# Substitutions in a nanobody directed at a DUF4250 protein

The target is the DUF4250 domain-containing protein of Clostridioides difficile.

Target sequence: MDRYTFDNLPIKEQIQYINNKLLEGNTLTNTCKDIGIGRTTIRNRFKQHGYEFNPTKKLYISIIEVVELESSSKVVRATLAMTIL

Starting nanobody, numbered sequentially along the chain: EVQLVESGGGLVQAGGSLRLFCAASGFTSSNSPTAWLRQAPGKRREWVALIWDDGKLSYADSVKDRFTISRDNAKNTVSLQMNSLKPEDTAIYFCARRLPGYRYLWGQGTQVTVSS

The two are predicted to dock like this:
Amino acid sequence: MDRYTFDNLPIKEQIQYINNKLLEGNTLTNTCKDIGIGRTTIRNRFKQHGYEFNPTKKLYISIIEVVELESSSKVVRATLAMTIL
Amino acid sequence: EVQLVESGGGLVQAGGSLRLFCAASGFTSSNSPTAWLRQAPGKRREWVALIWDDGKLSYADSVKDRFTISRDNAKNTVSLQMNSLKPEDTAIYFCARRLPGYRYLWGQGTQVTVSS
């Protein structure tokens, strides 16, 4: 996909395109090179929309998705931390 | 232990302003990414605003230019200034802070009600 076409996609479609390339086994570096966009530009653009690269899942994931999928995050905060100390 | 407590919610008339606070305690780092989320009755939780570890700011389109997120490292707090409030801003507001391992901790939330 060329740079102009990519830049004119809605942001969620840009993120989906990058994530699909990563899932196919492409590196972020090669994917960005093929589009003609910098990795820092991608990172900053996606951060502006609440997405960041998750190194465990190796994909760009929104904070909302992480919070919804990590239901146990509430359970860890007060009670378990106090007990463990 | 790590704990987040949201405060500053309340009842306000449309067009009014309100300031929310997210206080973090029990951890030494003050620069972890912190977000404000909200959930209205019968709706999915949505992202509102985010302050990143490098200080960059992000806003949902629905609140851009009306809401301002800021961080006070000395007090280990993140705040959300909400101006020009609308009835559709009515929701429980949560703050969420990134923990190691890309997990997030959130508080109990604070109710914001905007009357017409």
């Amino acid at each position: 996909m060329d740079r102009y076409t990519f830049d004119n996609l809605p942001i969620k479609e840009q993120i989906q395109y990058i994530n699909n390339k990563l899932l196919e086994g492409n590196t972020l570096t090669n994917t960005c090179k093929d589009i003609g966009i910098g990795r820092t530009t991608i990172r900053n653009r996606f951060k502006q929309h609440g997405y960041e690269f998750n190194p465990t899942k190796k994909l760009y994931i929104s904070i909302i998705e992480v919070v919804e999928l990590e239901s146990s995050s509430k359970v860890v905060r007060a009670t378990l931390a106090m007990t463990i100390l | 232990e790590v704990q987040l407590v949201e405060s500053g919610g309340g009842l306000v008339q449309a067009g009014g302003s309100l300031r929310l606070f997210c206080a973090a305690s029990g951890f030494t780092s003050s620069n972890s990414p912190t977000a404000w989320l909200r959930q209205a009755p019968g709706k999915r939780r949505e992202w509102v605003a985010l302050i990143w570890d490098d200080g960059k700011l992000s806003y949902a389109d629905s609140v851009k230019d009306r809401f301002t997120i800021s961080r006070d490292n000395a007090k280990n707090t993140v705040s959300l200034q909400m101006n020009s409030l609308k009835p559709e801003d009515t929701a429980i507001y949560f703050c969420a802070r990134r923990l190691p391992g890309y997990r997030y901790l959130w508080g109990q939330g604070t109710q914001v009600t905007v009357s017409s």

Every structure and binding outcome here is a prediction drawn from a modeled interface, and none is measured.

## The CDR2 and CDR3 loops

The first variant, Lys56Leu in CDR2, is predicted to be advantageous. The original lysine only grazes target Asn44, whereas leucine rests against target Lys47. Replacing a positive charge beside that lysine with a nonpolar group plausibly helps, even though a salt bridge between binder Arg103 and target Glu70 is lost. Leu56 is carried forward.

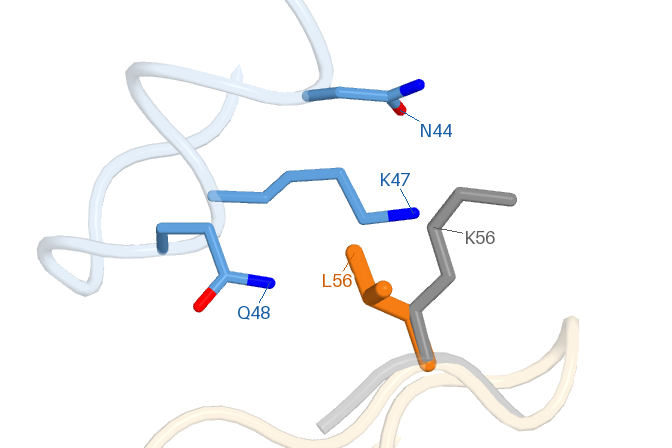
Lys56Leu near target Asn44, Lys47 and Gln48, with the old side chain gray, the new one orange and target residues blue. Here and below, any dashes link polar atoms that lie close in one sampled model; the description keeps to bonds found in a majority of the models.

Tyr104Ile, in CDR3, scores far below the best design so far. The tyrosine hydrogen-bonds to target Glu52 and lies against target Ile63 and Val66. Isoleucine is hydrophobic but shorter and has no hydroxyl, a likely cause of the loss, although the variant cannot be placed reliably on the target.

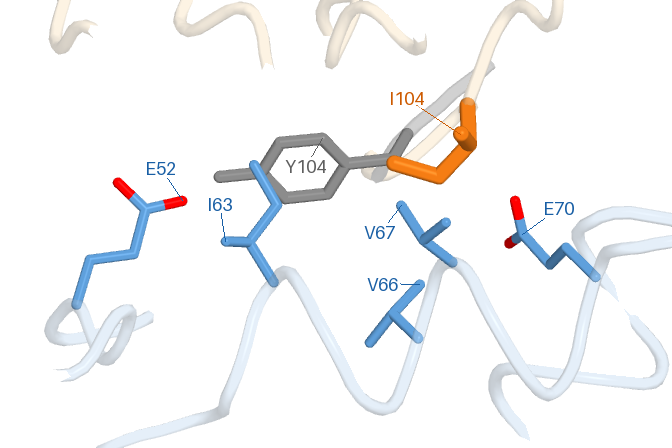
Tyr104Ile with target Glu52, Ile63, Val66, Val67 and Glu70.

The same substitution two residues earlier, Tyr102Ile, is predicted to bind far worse. Binder Tyr102 leans on target Glu52 and Pro55, and a flat ring may suit the proline better than a branched chain does. The isoleucine's own contacts are uncertain.

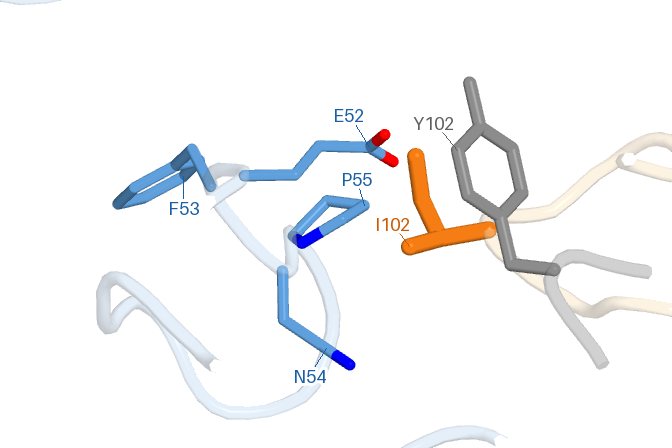
Tyr102Ile beside target Glu52, Phe53, Asn54 and Pro55.

Tyr104Arg is computed to be strongly unfavorable. Arginine could in principle pair with target Glu52, but no dependable bound arrangement emerges. A flexible, charged chain is probably a poor substitute for a ring against the nonpolar Ile63 and Val66 of the target helix.

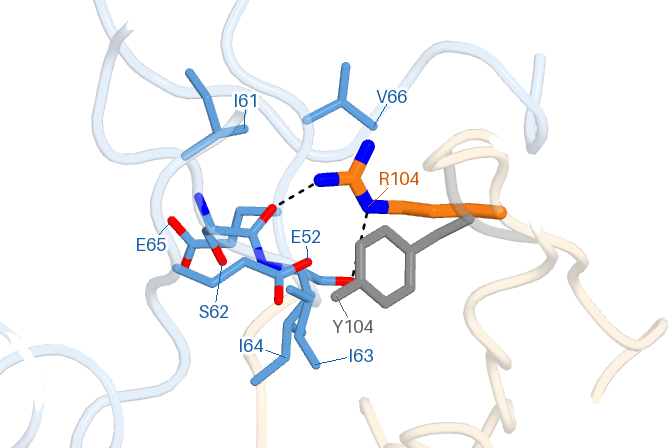
Tyr104Arg with target Glu52 and the stretch from Ile61 to Val66.

A variant combining Trp52Phe and Leu57Thr in CDR2 with Leu105Ile in CDR3 ranks lower than the best design so far. Beforehand, binder Trp52 contacts target Lys47 and Glu52, Leu57 brushes target Gln48, and Leu105 meets target Val76. A smaller ring at position 52 might cover less surface, but the new geometry is unresolved and no single substitution can be blamed.

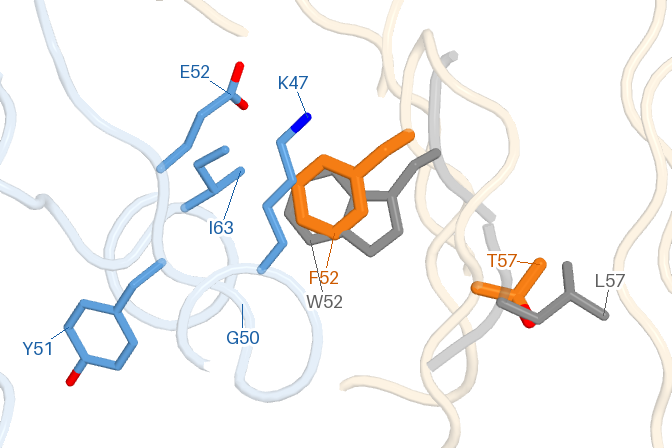
Trp52Phe and Leu57Thr with target Lys47, Gly50, Tyr51, Glu52 and Ile63.

## CDR1 and the polar contacts

Asn31Asp, in CDR1, is predicted to bind better. Neither residue keeps a consistent contact with the target, so the contacts do not explain the gain. Asp31 joins Leu56 in the best design so far.

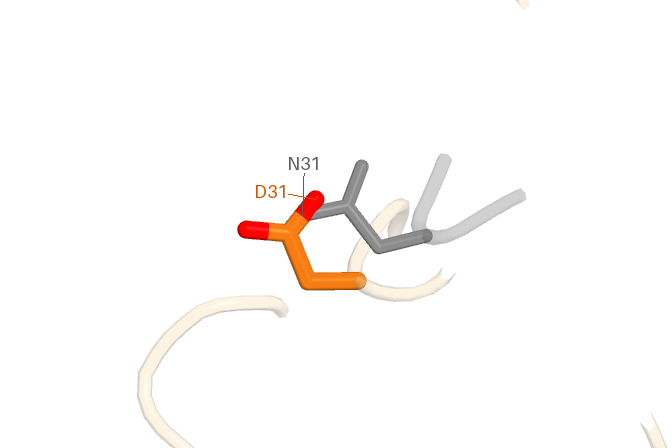
Asn31Asp, with no target residue near enough to draw.

Together, Ser58Ala, Tyr102Phe and Tyr104Pro are predicted to be severely damaging. Binder Ser58, in CDR2, hydrogen-bonds to the backbone of target Lys47, and Tyr102 lies against target Glu52 and Pro55. Tyr104 now bonds to target Glu70 through its backbone, in addition to its side-chain contacts. The variant removes three hydroxyls and constrains the CDR3 backbone, but it yields no trustworthy complex, and these effects cannot be separated.

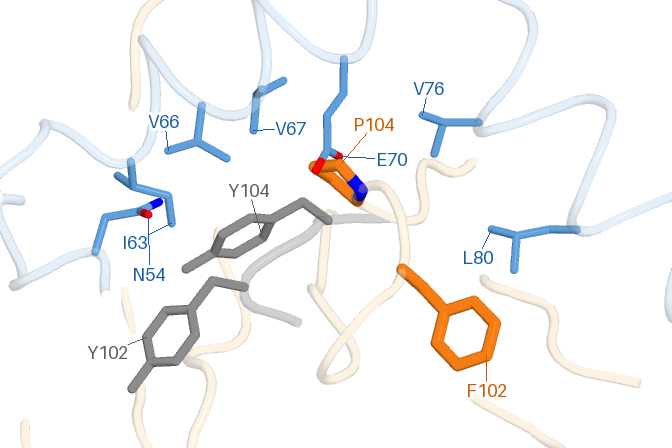
Tyr102Phe and Tyr104Pro laid onto the earlier design's pose, near target Asn54, Ile63, Val66, Val67 and Glu70.

Arg98Lys, in CDR3, ranks far lower. The arginine forms a salt bridge with target Glu52, while the lysine variant has no well-defined placement. Since the charge is conserved, the pairing may depend on arginine's longer reach or its broad guanidinium group.

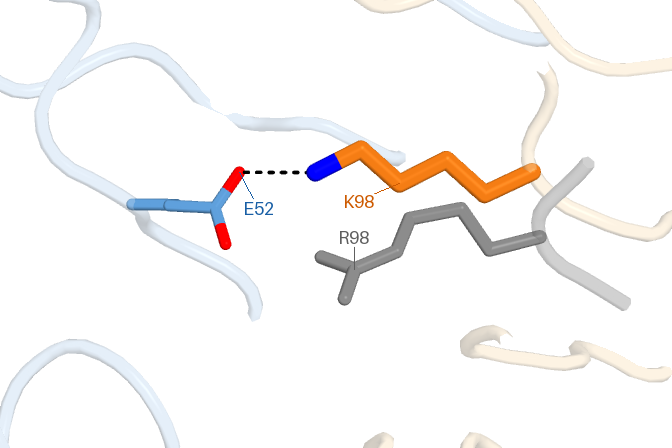
Arg98Lys and target Glu52.

In CDR2, Asp54Thr is computed to be highly unfavorable. The aspartate makes a salt bridge with target Lys47, which neutral threonine cannot reproduce. Loss of that pairing is the likely cause, though the variant's contacts remain undetermined.

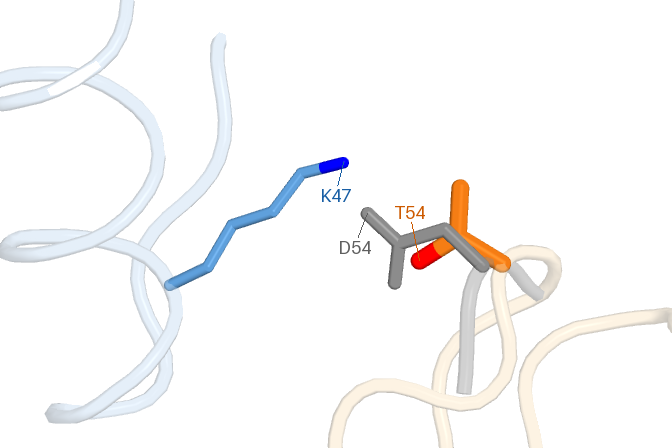
Asp54Thr and target Lys47.

The triple substitution Asp54Ala, Leu56Ile and Leu57Thr scores far below the best design so far. In that design, binder Asp54 and Leu56 both engage target Lys47, and the backbone of Leu57 hydrogen-bonds to target Gln48. The variant cannot be positioned with confidence. Its outcome fits a need for the charge at position 54, but either leucine substitution could also contribute.

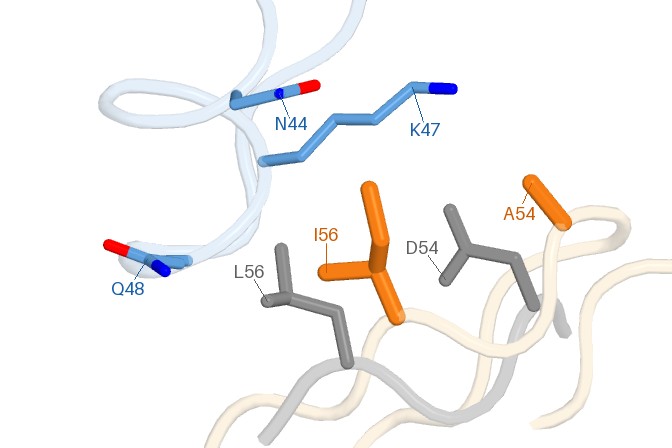
Leu56Ile and Asp54Ala near target Asn44, Lys47 and Gln48.

## Loop packing against the target's helices and strand

Pro33Leu, in CDR1, is predicted to bind worse. Proline has no lasting target contact, whereas leucine reaches target Ile63, and binder Trp52 gains contact with target Gly50. However, CDR3 loses the Tyr104 hydrogen bond and Tyr102 packing at target Glu52, along with the contact between Arg103 and target Glu70. The added packing seems to cost more valuable interactions elsewhere.

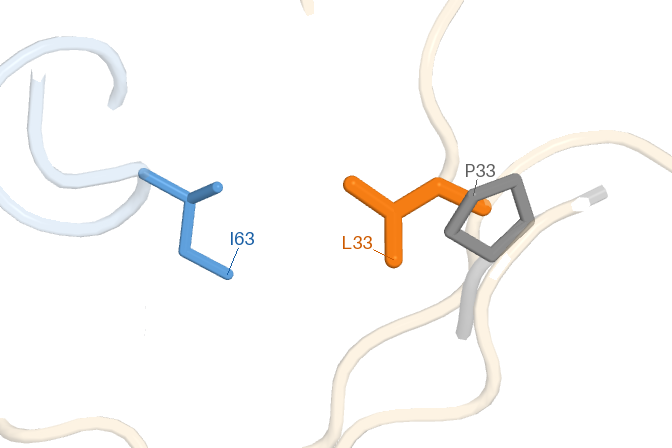
Pro33Leu and target Ile63.

Tyr102Phe on its own is predicted to be very damaging. Phenylalanine still lies against target Glu52 and Pro55, so the local contacts do not explain the drop. Elsewhere, target Gly50 trades binder Trp47 for Trp52, the Leu57 backbone bond to target Gln48 disappears, and Arg103 leaves target Glu70. Removing the hydroxyl may alter how the whole nanobody sits.

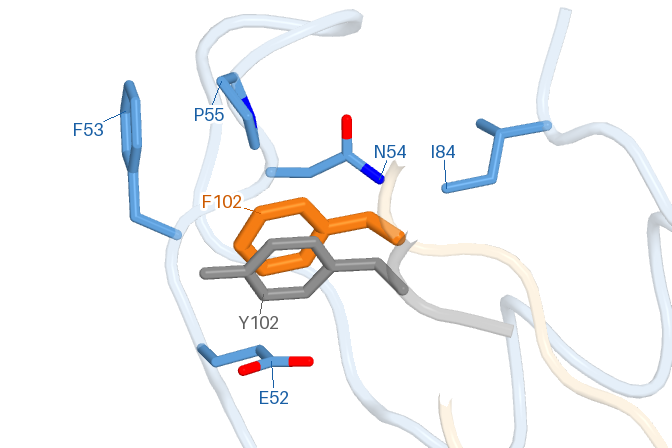
Tyr102Phe with target Glu52, Phe53, Asn54, Pro55 and Ile84.

Leu57Pro ranks far lower than the best design so far. This CDR2 position hydrogen-bonds to target Gln48 through its backbone. Proline lacks an amide hydrogen and restricts backbone angles, either of which could disrupt that bond, although the model offers no reliable complex to confirm it.

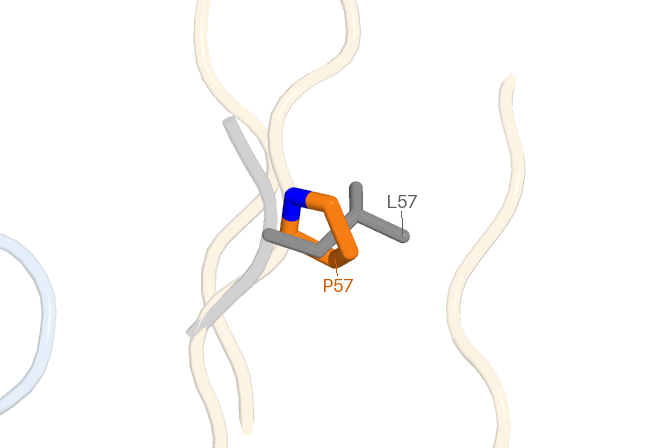
Leu57Pro laid onto the earlier design's pose, with no target residue close enough to show.

Combining Pro33Leu, the reversion Leu56Lys and Leu99Ala is computed to be strongly unfavorable. Before the change, binder Pro33 has no steady partner, Leu56 touches target Lys47, and Leu99 in CDR3 touches target Leu80. The new contacts are uncertain. Leu33 and Lys56 have each ranked below their alternatives already, so the result says little about Ala99.

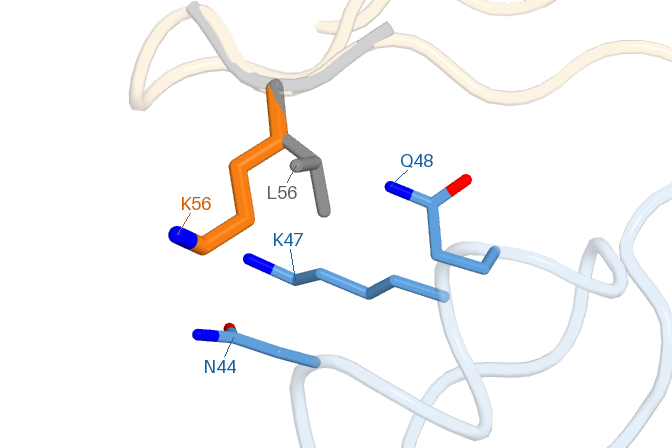
Leu56Lys laid onto the earlier design's pose, near target Asn44, Lys47 and Gln48.

Tyr104Phe is predicted to bind far worse. Phenylalanine retains the ring that contacts target Ile63, Val66 and Val67 but lacks the hydroxyl for bonding to target Glu52, and the variant settles into no convincing position. Taken with the isoleucine and arginine variants, this suggests that position 104 needs both ring and hydroxyl.

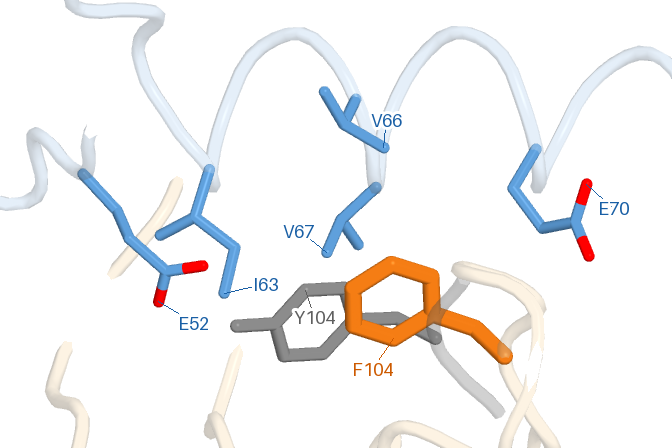
Tyr104Phe with target Glu52, Ile63, Val66, Val67 and Glu70.

A variant with Leu50Ile in CDR2 and Gly101Ala and Tyr102His in CDR3 scores far above the best design so far. Ile50 keeps the leucine's contact with target Ile63, and Ala101 lightly brushes target Thr56, where glycine has no steady contact. His102 gives up the tyrosine's packing against target Glu52, stays against target Pro55, and adds a hydrogen bond to the backbone of target Phe53. A preference for a ring with a polar group would fit the isoleucine and phenylalanine results at position 102, but no variant isolates the histidine's share. All three substitutions are carried forward.

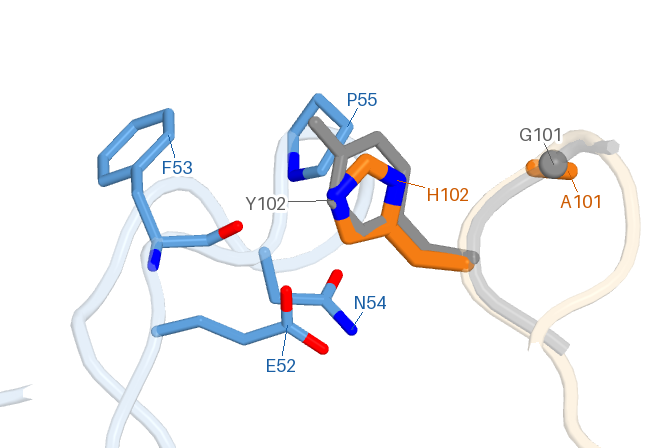
Tyr102His and Gly101Ala beside target Glu52, Phe53, Asn54 and Pro55.

Leu99Asn is predicted to be tolerated, ranking about level with the best design so far. In this background, neither side chain maintains a target contact, which may explain the indifference. Binder Trp106 gains contact with target Lys74, while it and Leu105 lose target Arg77. The substitution is not kept.

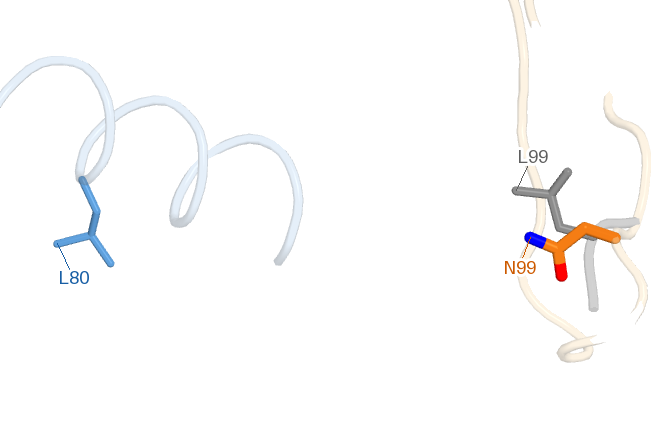
Leu99Asn and target Leu80.

## The whole interface

The best design overall carries Asn31Asp, Leu50Ile, Lys56Leu, Gly101Ala and Tyr102His. It is predicted to bind far better than the starting nanobody, and its interface is modeled with confidence.

Final sequence: EVQLVESGGGLVQAGGSLRLFCAASGFTSSDSPTAWLRQAPGKRREWVAIIWDDGLLSYADSVKDRFTISRDNAKNTVSLQMNSLKPEDTAIYFCARRLPAHRYLWGQGTQVTVSS

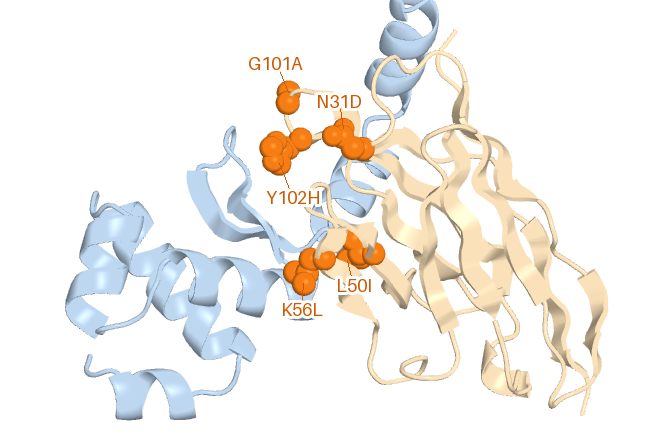
The final complex, with the target pale blue, the binder pale orange and side chains that differ from the start as orange spheres.

The predictions favor a binder that surrounds two charged target residues, Lys47 and Glu52. At target Lys47, they favor aspartate at binder position 54 for a salt bridge and nonpolar leucine at 56, with Ser58 and the backbone of Leu57 supplying hydrogen bonds to the same helix. At target Glu52, they favor arginine at 98 and tyrosine at 104, while the large ring of binder Trp52 spans both sites. Position 102 appears to suit a polar ring against target Pro55, with histidine in the highest-ranked combination.

The target's hydrophobic patch of Ile63, Ile64, Val66 and Val67 is covered by binder Ile50, Trp52 and Tyr104 and by framework Leu37, Arg45 and Trp106, though the framework positions are untested.

The predictions argue against neutralizing binder position 54, placing proline at 57, introducing leucine at 33, or making 102 purely nonpolar. They also disfavor the seemingly conservative Arg98Lys and Tyr104Phe: around target Glu52, reach and hydrogen bonding appear to matter in ways that charge or ring shape alone cannot supply.